Student: The target is an NAD(P)-binding protein from Mucorales: MTGQRLSGKVAIVTGAASGIGFETAVLFAKEGAKVVCADLNEEGTKRTVAKIAEIVGKEGTSVPFKVDVSKEAEVKALVDKAVDTFGKGYRKETRAGKH

The starting minibinder is: MSEEEIKKEMIKFLRVIGSKEFKRRFRELERKYSKYIKPGKPIFVAMYDPEKGGPVEYYYLHGDPEKFDKEAEELIEEMLQ

Here is the predicted structure of the unmutated complex.
């Protein structure tokens, strides 16, 4: 078994509600990535997130996101969600008081 | 890369794969390889390491045949220019 090859990385996976996208999102999360499960099928993304939490053994390593990637505002919201939830921006507040 | 640069790069990638032109050209590529691939919803990944601050990595995940995946990646790179 490979180790945590993607530990600490933030990934957006499109098509994450079913099929290969679902399997990819699960695999990335098992390898340590934080995953935004993106799909037009909102209920499917929620199921994928629930499955990830079950397999990884904890909540909070992935989030669902309904998106139509043809729409600019929705793409911006998706990217904002990924970076703001799992990215370096949240860590700046936790840096207060170190060093 | 700053967080704003990361966001811009991810948005650019996702805007390419969501565009009508990409969808049209991608379907044409699928037809070219129709003997070897099953039509399906494309799976795209954009990923970065916040500890390193980038770079943003992009993946197309289908896997079969390898030549198709390479051409799909080349199409994405062309349209990101």
């Amino acid at each position: 078994m490979t180790g945590q090859r993607l530990s600490g990385k933030v990934a957006i996976v499109t098509g994450a509600a079913s099929g290969i996208g679902f399997e990819t999102a699960v695999l990335f999360a098992k390898e340590g990535a934080k995953v935004v499960c993106a799909d037009l099928n909102e209920e499917g993304t929620k199921r994928t997130v629930a499955k990830i939490a079950e397999i990884v053994g904890k909540e909070g390593t992935s989030v669902p996101f309904k998106v139509d990637v043809s729409k600019e505002a929705e793409v911006k919201a998706l990217v904002d969600k990924a970076v703001d939830t799992f990215g370096k921006g949240y860590r700046k507040e936790t840096r207060a008081g170190k060093h | 890369m700053s967080e704003e640069e990361i966001k811009k790069e991810m948005i650019k990638f996702l805007r390419v794969i969501g565009s009508k032109e990409f969808k049209r050209r991608f379907r044409e590529l699928e037809r070219k390889y129709s003997k070897y691939i099953k039509p399906g919803k494309p799976i795209f990944v954009a990923m970065y390491d916040p500890e390193k601050g980038g770079p943003v990595e992009y993946y197309y995940l289908h896997g079969d045949p390898e030549k198709f995946d390479k051409e799909a990646e080349e199409l994405i790179e062309e349209m990101l220019q």

All structures and binding outcomes here are computed predictions rather than laboratory measurements.

Would the binder mutant E3K, L14F, F44W be expected to bind less well than the start?

Tutor: No, about as well, so the start remains the baseline. In the binder's first helix, Lys3 turns a like-charge encounter with target Asp84 into a salt bridge, and Phe14 trades target Leu78 for Ile12 and Thr14. In its first strand, Trp44 keeps the backbone bonding to target Thr14. Together they bring no net gain.

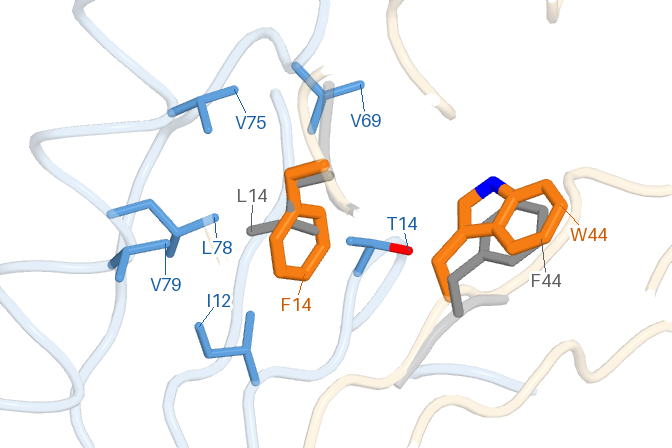
L14F and F44W near target Ile12, Thr14 and Val75, with old side chains gray, new ones orange and target residues blue. Each close-up shows one of several predicted models, with close polar atoms joined by dashes; the text counts only contacts that most of the models share.

Student: Is E3Y with K7R a predicted improvement or a regression?

Tutor: A large regression. Binder Tyr3 reaches target Lys88, but Arg7 bridges only to target Asp80, whereas lysine also reached Asp84. Keeping the positive charge may not be enough when its geometry changes.

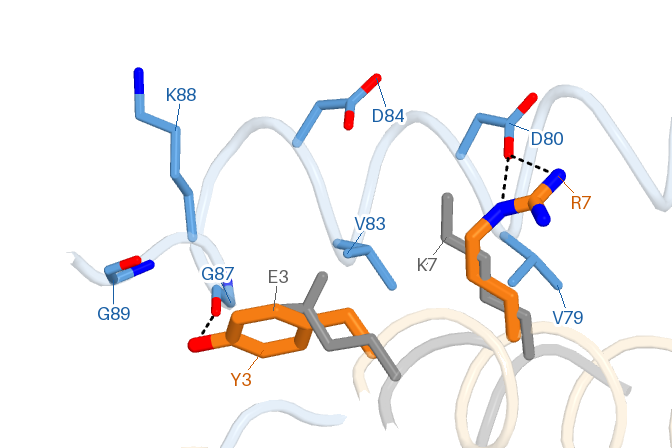
K7R and E3Y near target Asp80, Val83, Asp84 and Lys88.

Student: Do L14F, I43A and M47N make a weaker binder in the predictions?

Tutor: No, a stronger one, which becomes the baseline. Binder Phe14 lies against target Ile12, Thr14 and Val75, a largely nonpolar patch suited to a ring. On the first strand, Ala43 keeps only target Ile20, and Asn47 only target Ala11. L14F also appeared in a mutant that gained nothing, so I can't credit it alone.

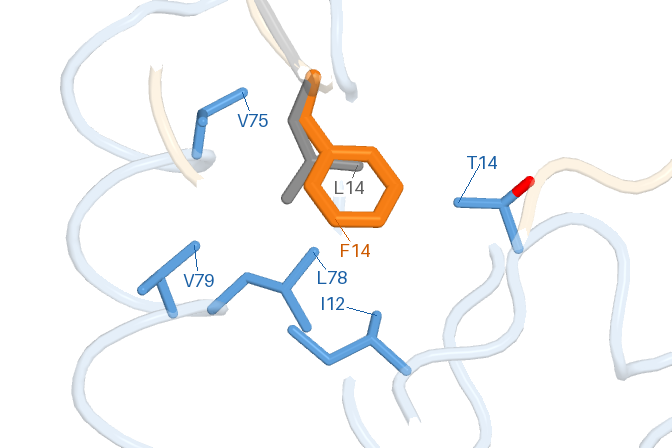
L14F beside target Ile12, Thr14, Val75 and Leu78.

Student: Is modelled binding better with I11H, A46L and E57I?

Tutor: No, far worse, and the binder shifts. Its helix residue His11 gains a hydrogen bond to target Asp80 but leaves Lys76. On the strands, Leu46 loses the backbone bond to target Ile12, and Ile57 cannot form glutamate's salt bridge with target Lys9. Disturbed strand pairing is one plausible cause.

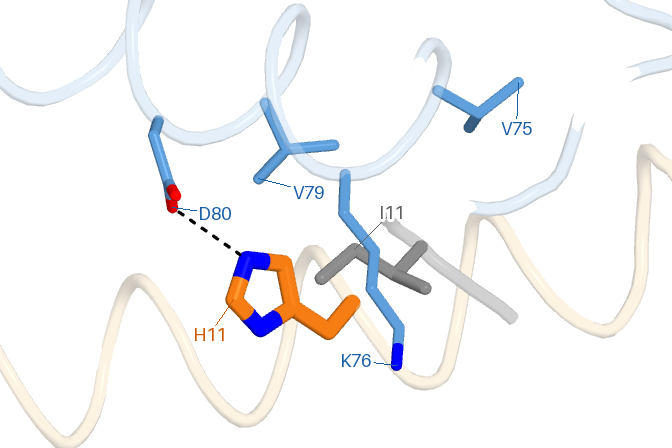
I11H near target Lys76, Val79 and Asp80.

Student: Would the F14H, F44W mutant be predicted to bind less well than the baseline?

Tutor: Yes, far less well, with no reliable placement on the target. Trp44 was tolerated earlier alongside Phe14, so I suspect the polar histidine, which replaces a ring resting on target Ile12, Thr14 and Val75.

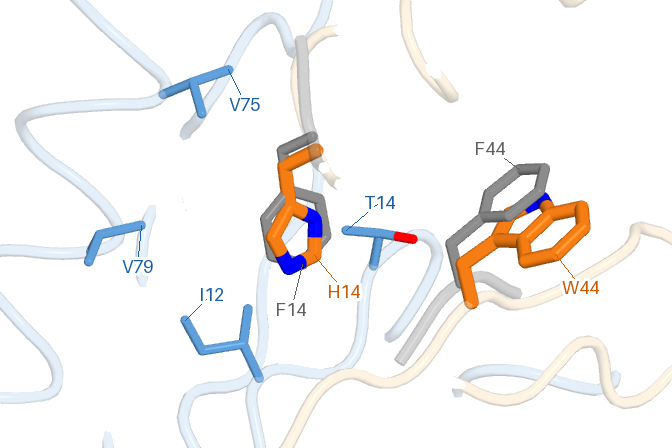
F14H and F44W with target Ile12, Thr14 and Val75.

Student: For computed binding, is H62K with P65F an improvement or a regression?

Tutor: An improvement, and both mutations join the baseline. Both sit in a binder loop, where Lys62 only grazes target Ile20, as histidine did, and position 65 has no lasting contact before or after. The contacts don't explain the gain.

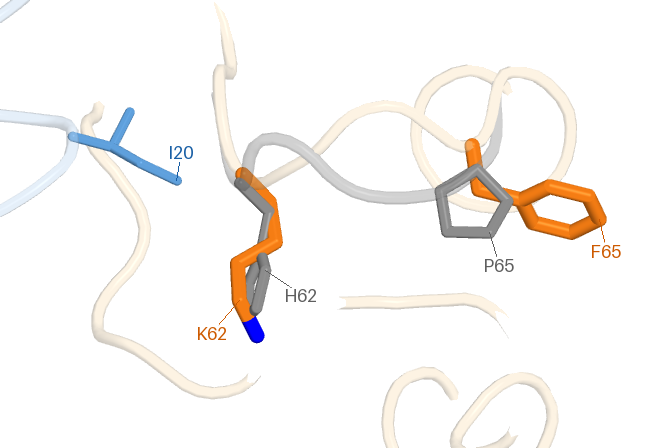
H62K and P65F with target Ile20.

Student: Do I17L, F44V and V45K weaken predicted binding?

Tutor: Yes, greatly, and no dependable bound arrangement emerges. Binder Ile17 had no stable contact, but Phe44 paired with target Thr14, and Val45 sat against target Val13 and Phe28. Putting a charge on that greasy surface is a likely problem, though it isn't isolated.

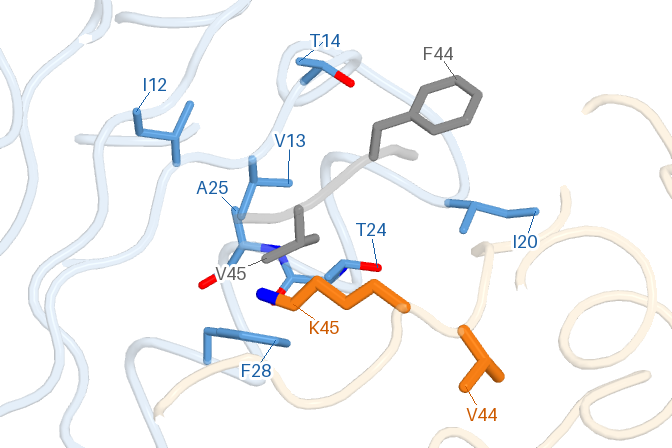
V45K and F44V, overlaid on the baseline's pose, near target Val13, Thr14 and Phe28.

Student: Is the binder expected to bind better with E51Y and G63M?

Tutor: No, worse. In the binder's loops, Tyr51 still leans on target Arg91 but loses glutamate's salt bridge, while Met63 gives up glycine's faint contact with target Ile20. The lost charge pairing may contribute.

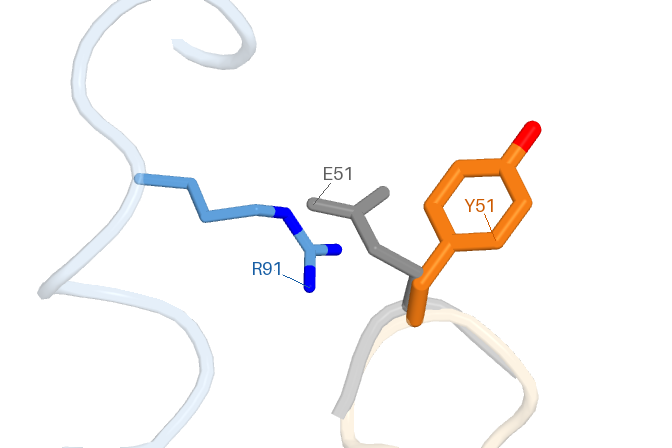
E51Y beside target Arg91.

Student: Would A46Q, E51M and K62L lower the predicted affinity?

Tutor: Yes, sharply. Binder Gln46 keeps its backbone bond to target Ile12, and Leu62 still skims target Ile20. Met51, however, leaves target Arg91 and merely brushes Gly89 and Tyr90. That is the clearest loss, although the other mutations could share the blame.

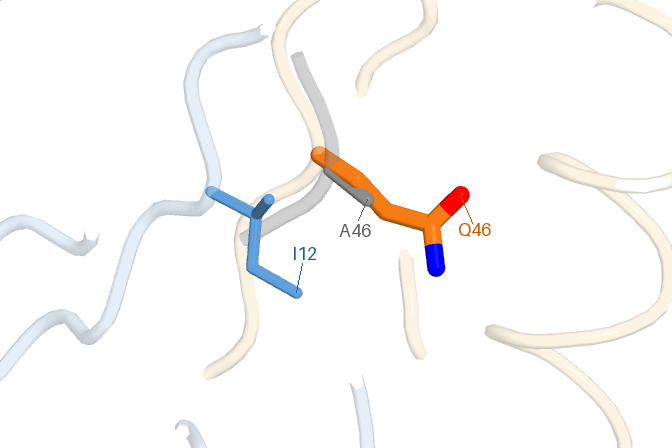
A46Q beside target Ile12.

Student: Is K7P an improvement or a regression in the predictions?

Tutor: A regression. Binder Lys7 lay along target Val79, Asp80 and Val83 and formed salt bridges with Asp80 and Asp84. Proline hardly reaches Val79, and binder Glu3 and Tyr48 both leave target Val83. Besides removing the charge, proline probably distorts the helix.

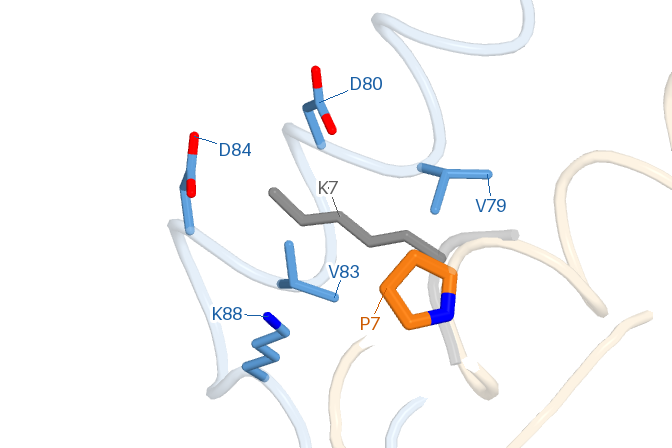
K7P near target Val79, Asp80, Val83 and Asp84.

Student: Do F44W and E51D make a weaker binder, as modelled?

Tutor: Yes, weaker. Binder Trp44 keeps its backbone bonding and adds packing against target Thr14. The shorter Asp51 retains the salt bridge to target Arg91 but no longer rests against it. Glutamate's reach may matter, or tryptophan may have a hidden cost.

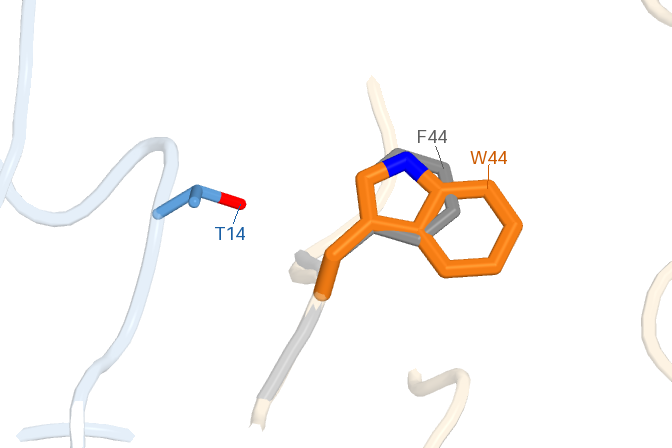
F44W beside target Thr14.

Student: Is predicted binding better with M10Q, F14Q and K62F?

Tutor: No, far worse, and the binder's position becomes uncertain. Its Met10 covered target Val79, and Phe14 covered target Ile12, Thr14 and Val75, while Lys62 was peripheral. The glutamines probably make this helix face too polar.

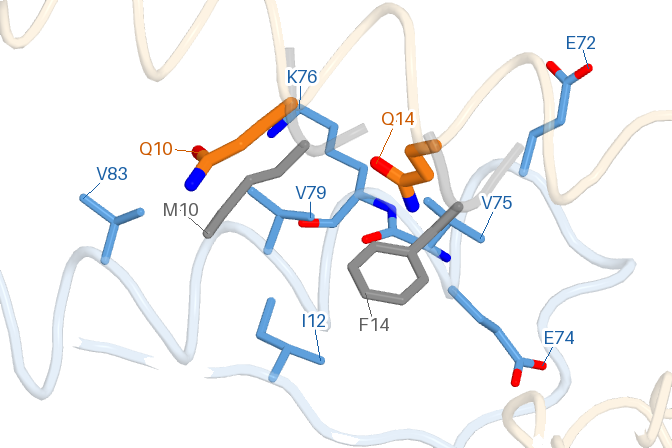
F14Q and M10Q, overlaid on the baseline's pose, near target Ile12, Val75 and Val79.

Student: Would the E3Q, A43L, K62P mutant be expected to bind less well?

Tutor: Yes, much less well. Binder Gln3 leaves target Lys88 and hydrogen-bonds to the backbone of target Gly87 instead. Leu43 touches target Gly21 as well as Ile20, and Pro62 stays marginal. Crowding at 43 or a stiffened loop could contribute, but neither is isolated.

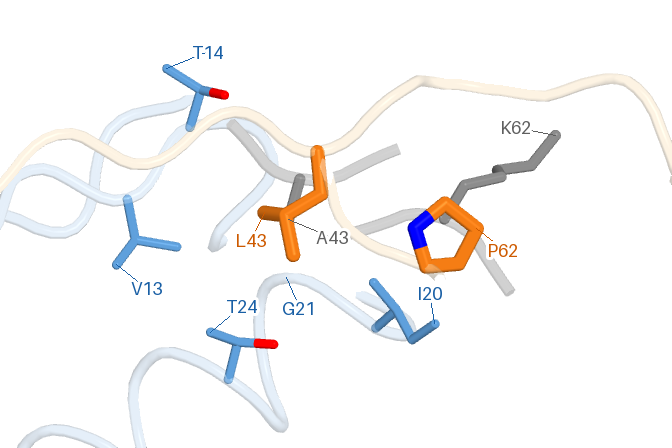
A43L and K62P near target Ile20, Gly21 and Thr24.

Student: Is F26Y a computed improvement or a regression?

Tutor: An improvement, and it enters the baseline. Position 26 lies in the binder's second helix, where neither ring makes sustained contact with the target. The gain belongs to this mutation, but the interface doesn't explain it.

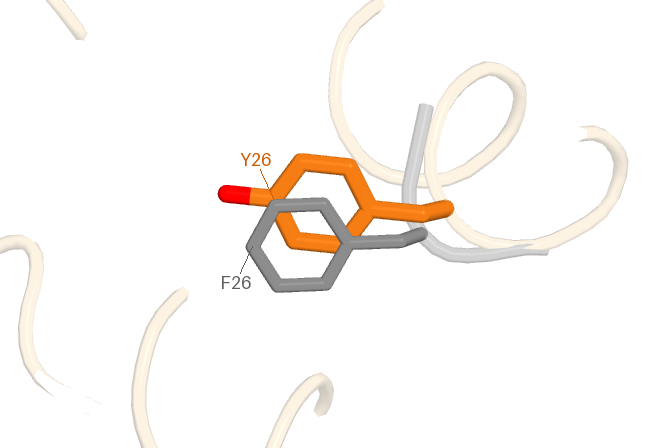
F26Y, with no target residue near enough to draw.

Student: Do I17H and E57N weaken modelled binding?

Tutor: Yes, severely. In the first helix, binder His17 hydrogen-bonds to target Thr14, which isoleucine only brushed, and meets target Val69. But Asn57 loses the salt bridge to target Lys9, Phe14 leaves target Val75, and Glu3 leaves target Lys88. The new contacts apparently don't repay those losses.

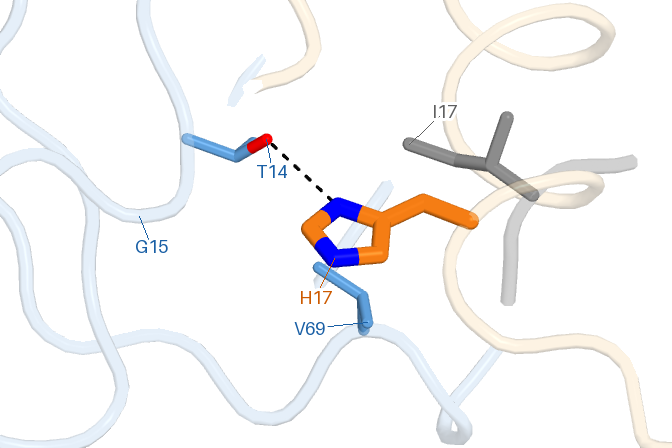
I17H near target Thr14, Gly15 and Val69.

Student: Is the binder predicted to bind better with K7Y, A43M and Y59F?

Tutor: No, far worse. Binder Tyr7 hydrogen-bonds to target Asp80 but cannot replace lysine's salt bridges. Met43 spreads onto target Gly21 and Thr24, while Phe59, on the second strand, loses tyrosine's contact with target Phe28. Any of these could contribute.

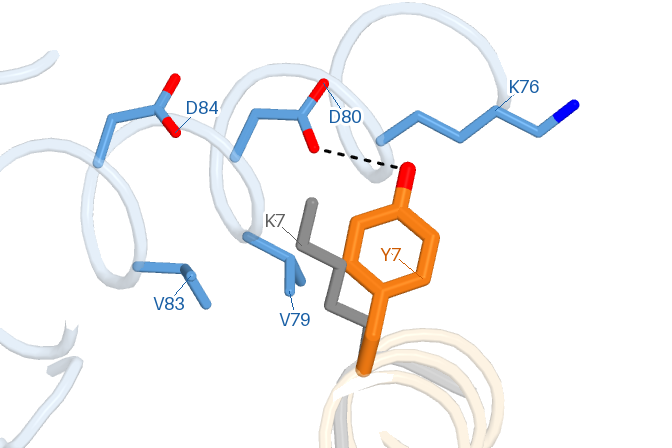
K7Y near target Val79, Asp80 and Asp84.

Student: Would the Y48M mutant bind less well in the predictions?

Tutor: Yes, far less well. Binder Tyr48, on the first strand, paired its backbone with target Val10 and nestled against Val10 and Val83. Methionine still touches Val10, but loses the backbone bond and trades Val83 for target Gly87 and Tyr90. The whole binder shifts, suggesting that tyrosine helps hold the strand in register.

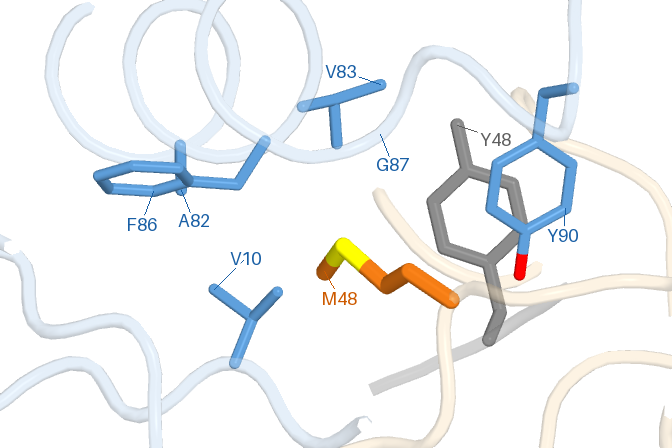
Y48M, with the baseline overlaid on the mutant's pose, near target Val10, Val83, Gly87 and Tyr90.

Student: Is I6A with F14Y a predicted improvement or a regression?

Tutor: A regression. In the first helix, binder Ala6 loses a glancing contact with target Val83. Tyr14 keeps phenylalanine's packing and adds a hydrogen bond to the backbone of target Ile12, but Lys7 loses its bridge to target Asp84. Burying a hydroxyl may cost more than its bond returns, though I6A could also be responsible.

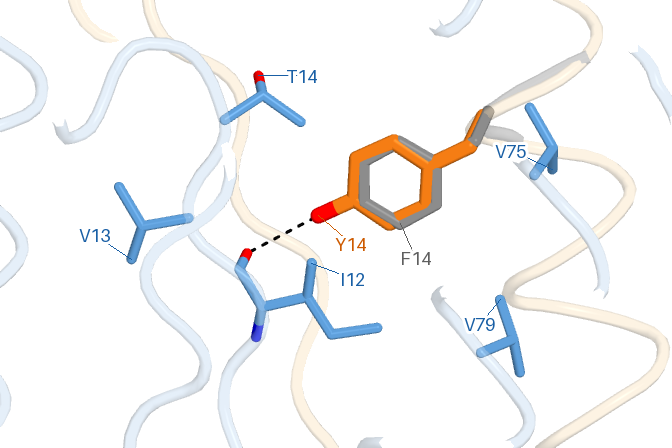
F14Y near target Ile12, Thr14 and Val75.

Student: Which design comes out best overall?

Tutor: The one carrying L14F, F26Y, I43A, M47N, H62K and P65F. It is predicted to bind far better than the start, with a confidently modelled interface. Its sequence is: MSEEEIKKEMIKFFRVIGSKEFKRRYRELERKYSKYIKPGKPAFVANYDPEKGGPVEYYYLKGDFEKFDKEAEELIEEMLQ

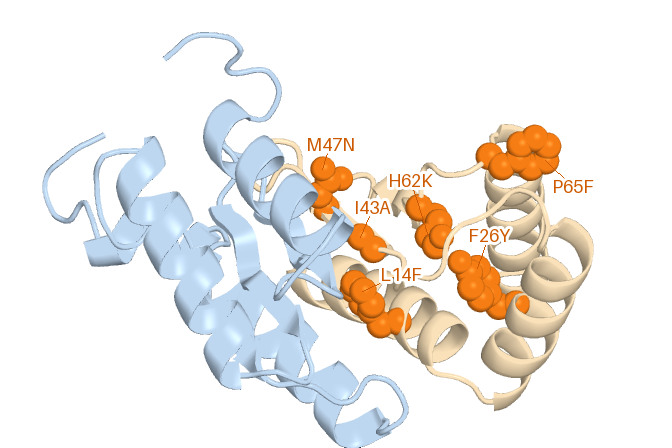
The final complex, with the target pale blue, the binder pale orange and side chains that differ from the start as orange spheres.

Student: What does this target want from a binder?

Tutor: The predictions favor a paired strand beside a hydrophobic helix face. Binder Phe44, Ala46 and Tyr48 bond through their backbones to target Thr14, Ile12 and Val10. On that strand they favor tyrosine at 48 and, less certainly, small residues at 43 and 46 and a nonpolar Val45 against target Val13 and Phe28.

On the helix, they favor nonpolar Met10, Ile11 and Phe14 over target Ile12, Val75 and Val79. Complementary charges surround this core: binder Lys7 with target Asp80 and Asp84, binder Glu57 with target Lys9, and the unvaried binder Arg15 and Lys41 with target Glu72 and Asp39. Binder Glu51 also seems worth keeping.

The predictions disfavor proline at 7 and methionine at 48. Judging from combined mutants, they also disfavor polar residues at 10, 11, 14 or 45, and giving up salt bridges for extra contacts.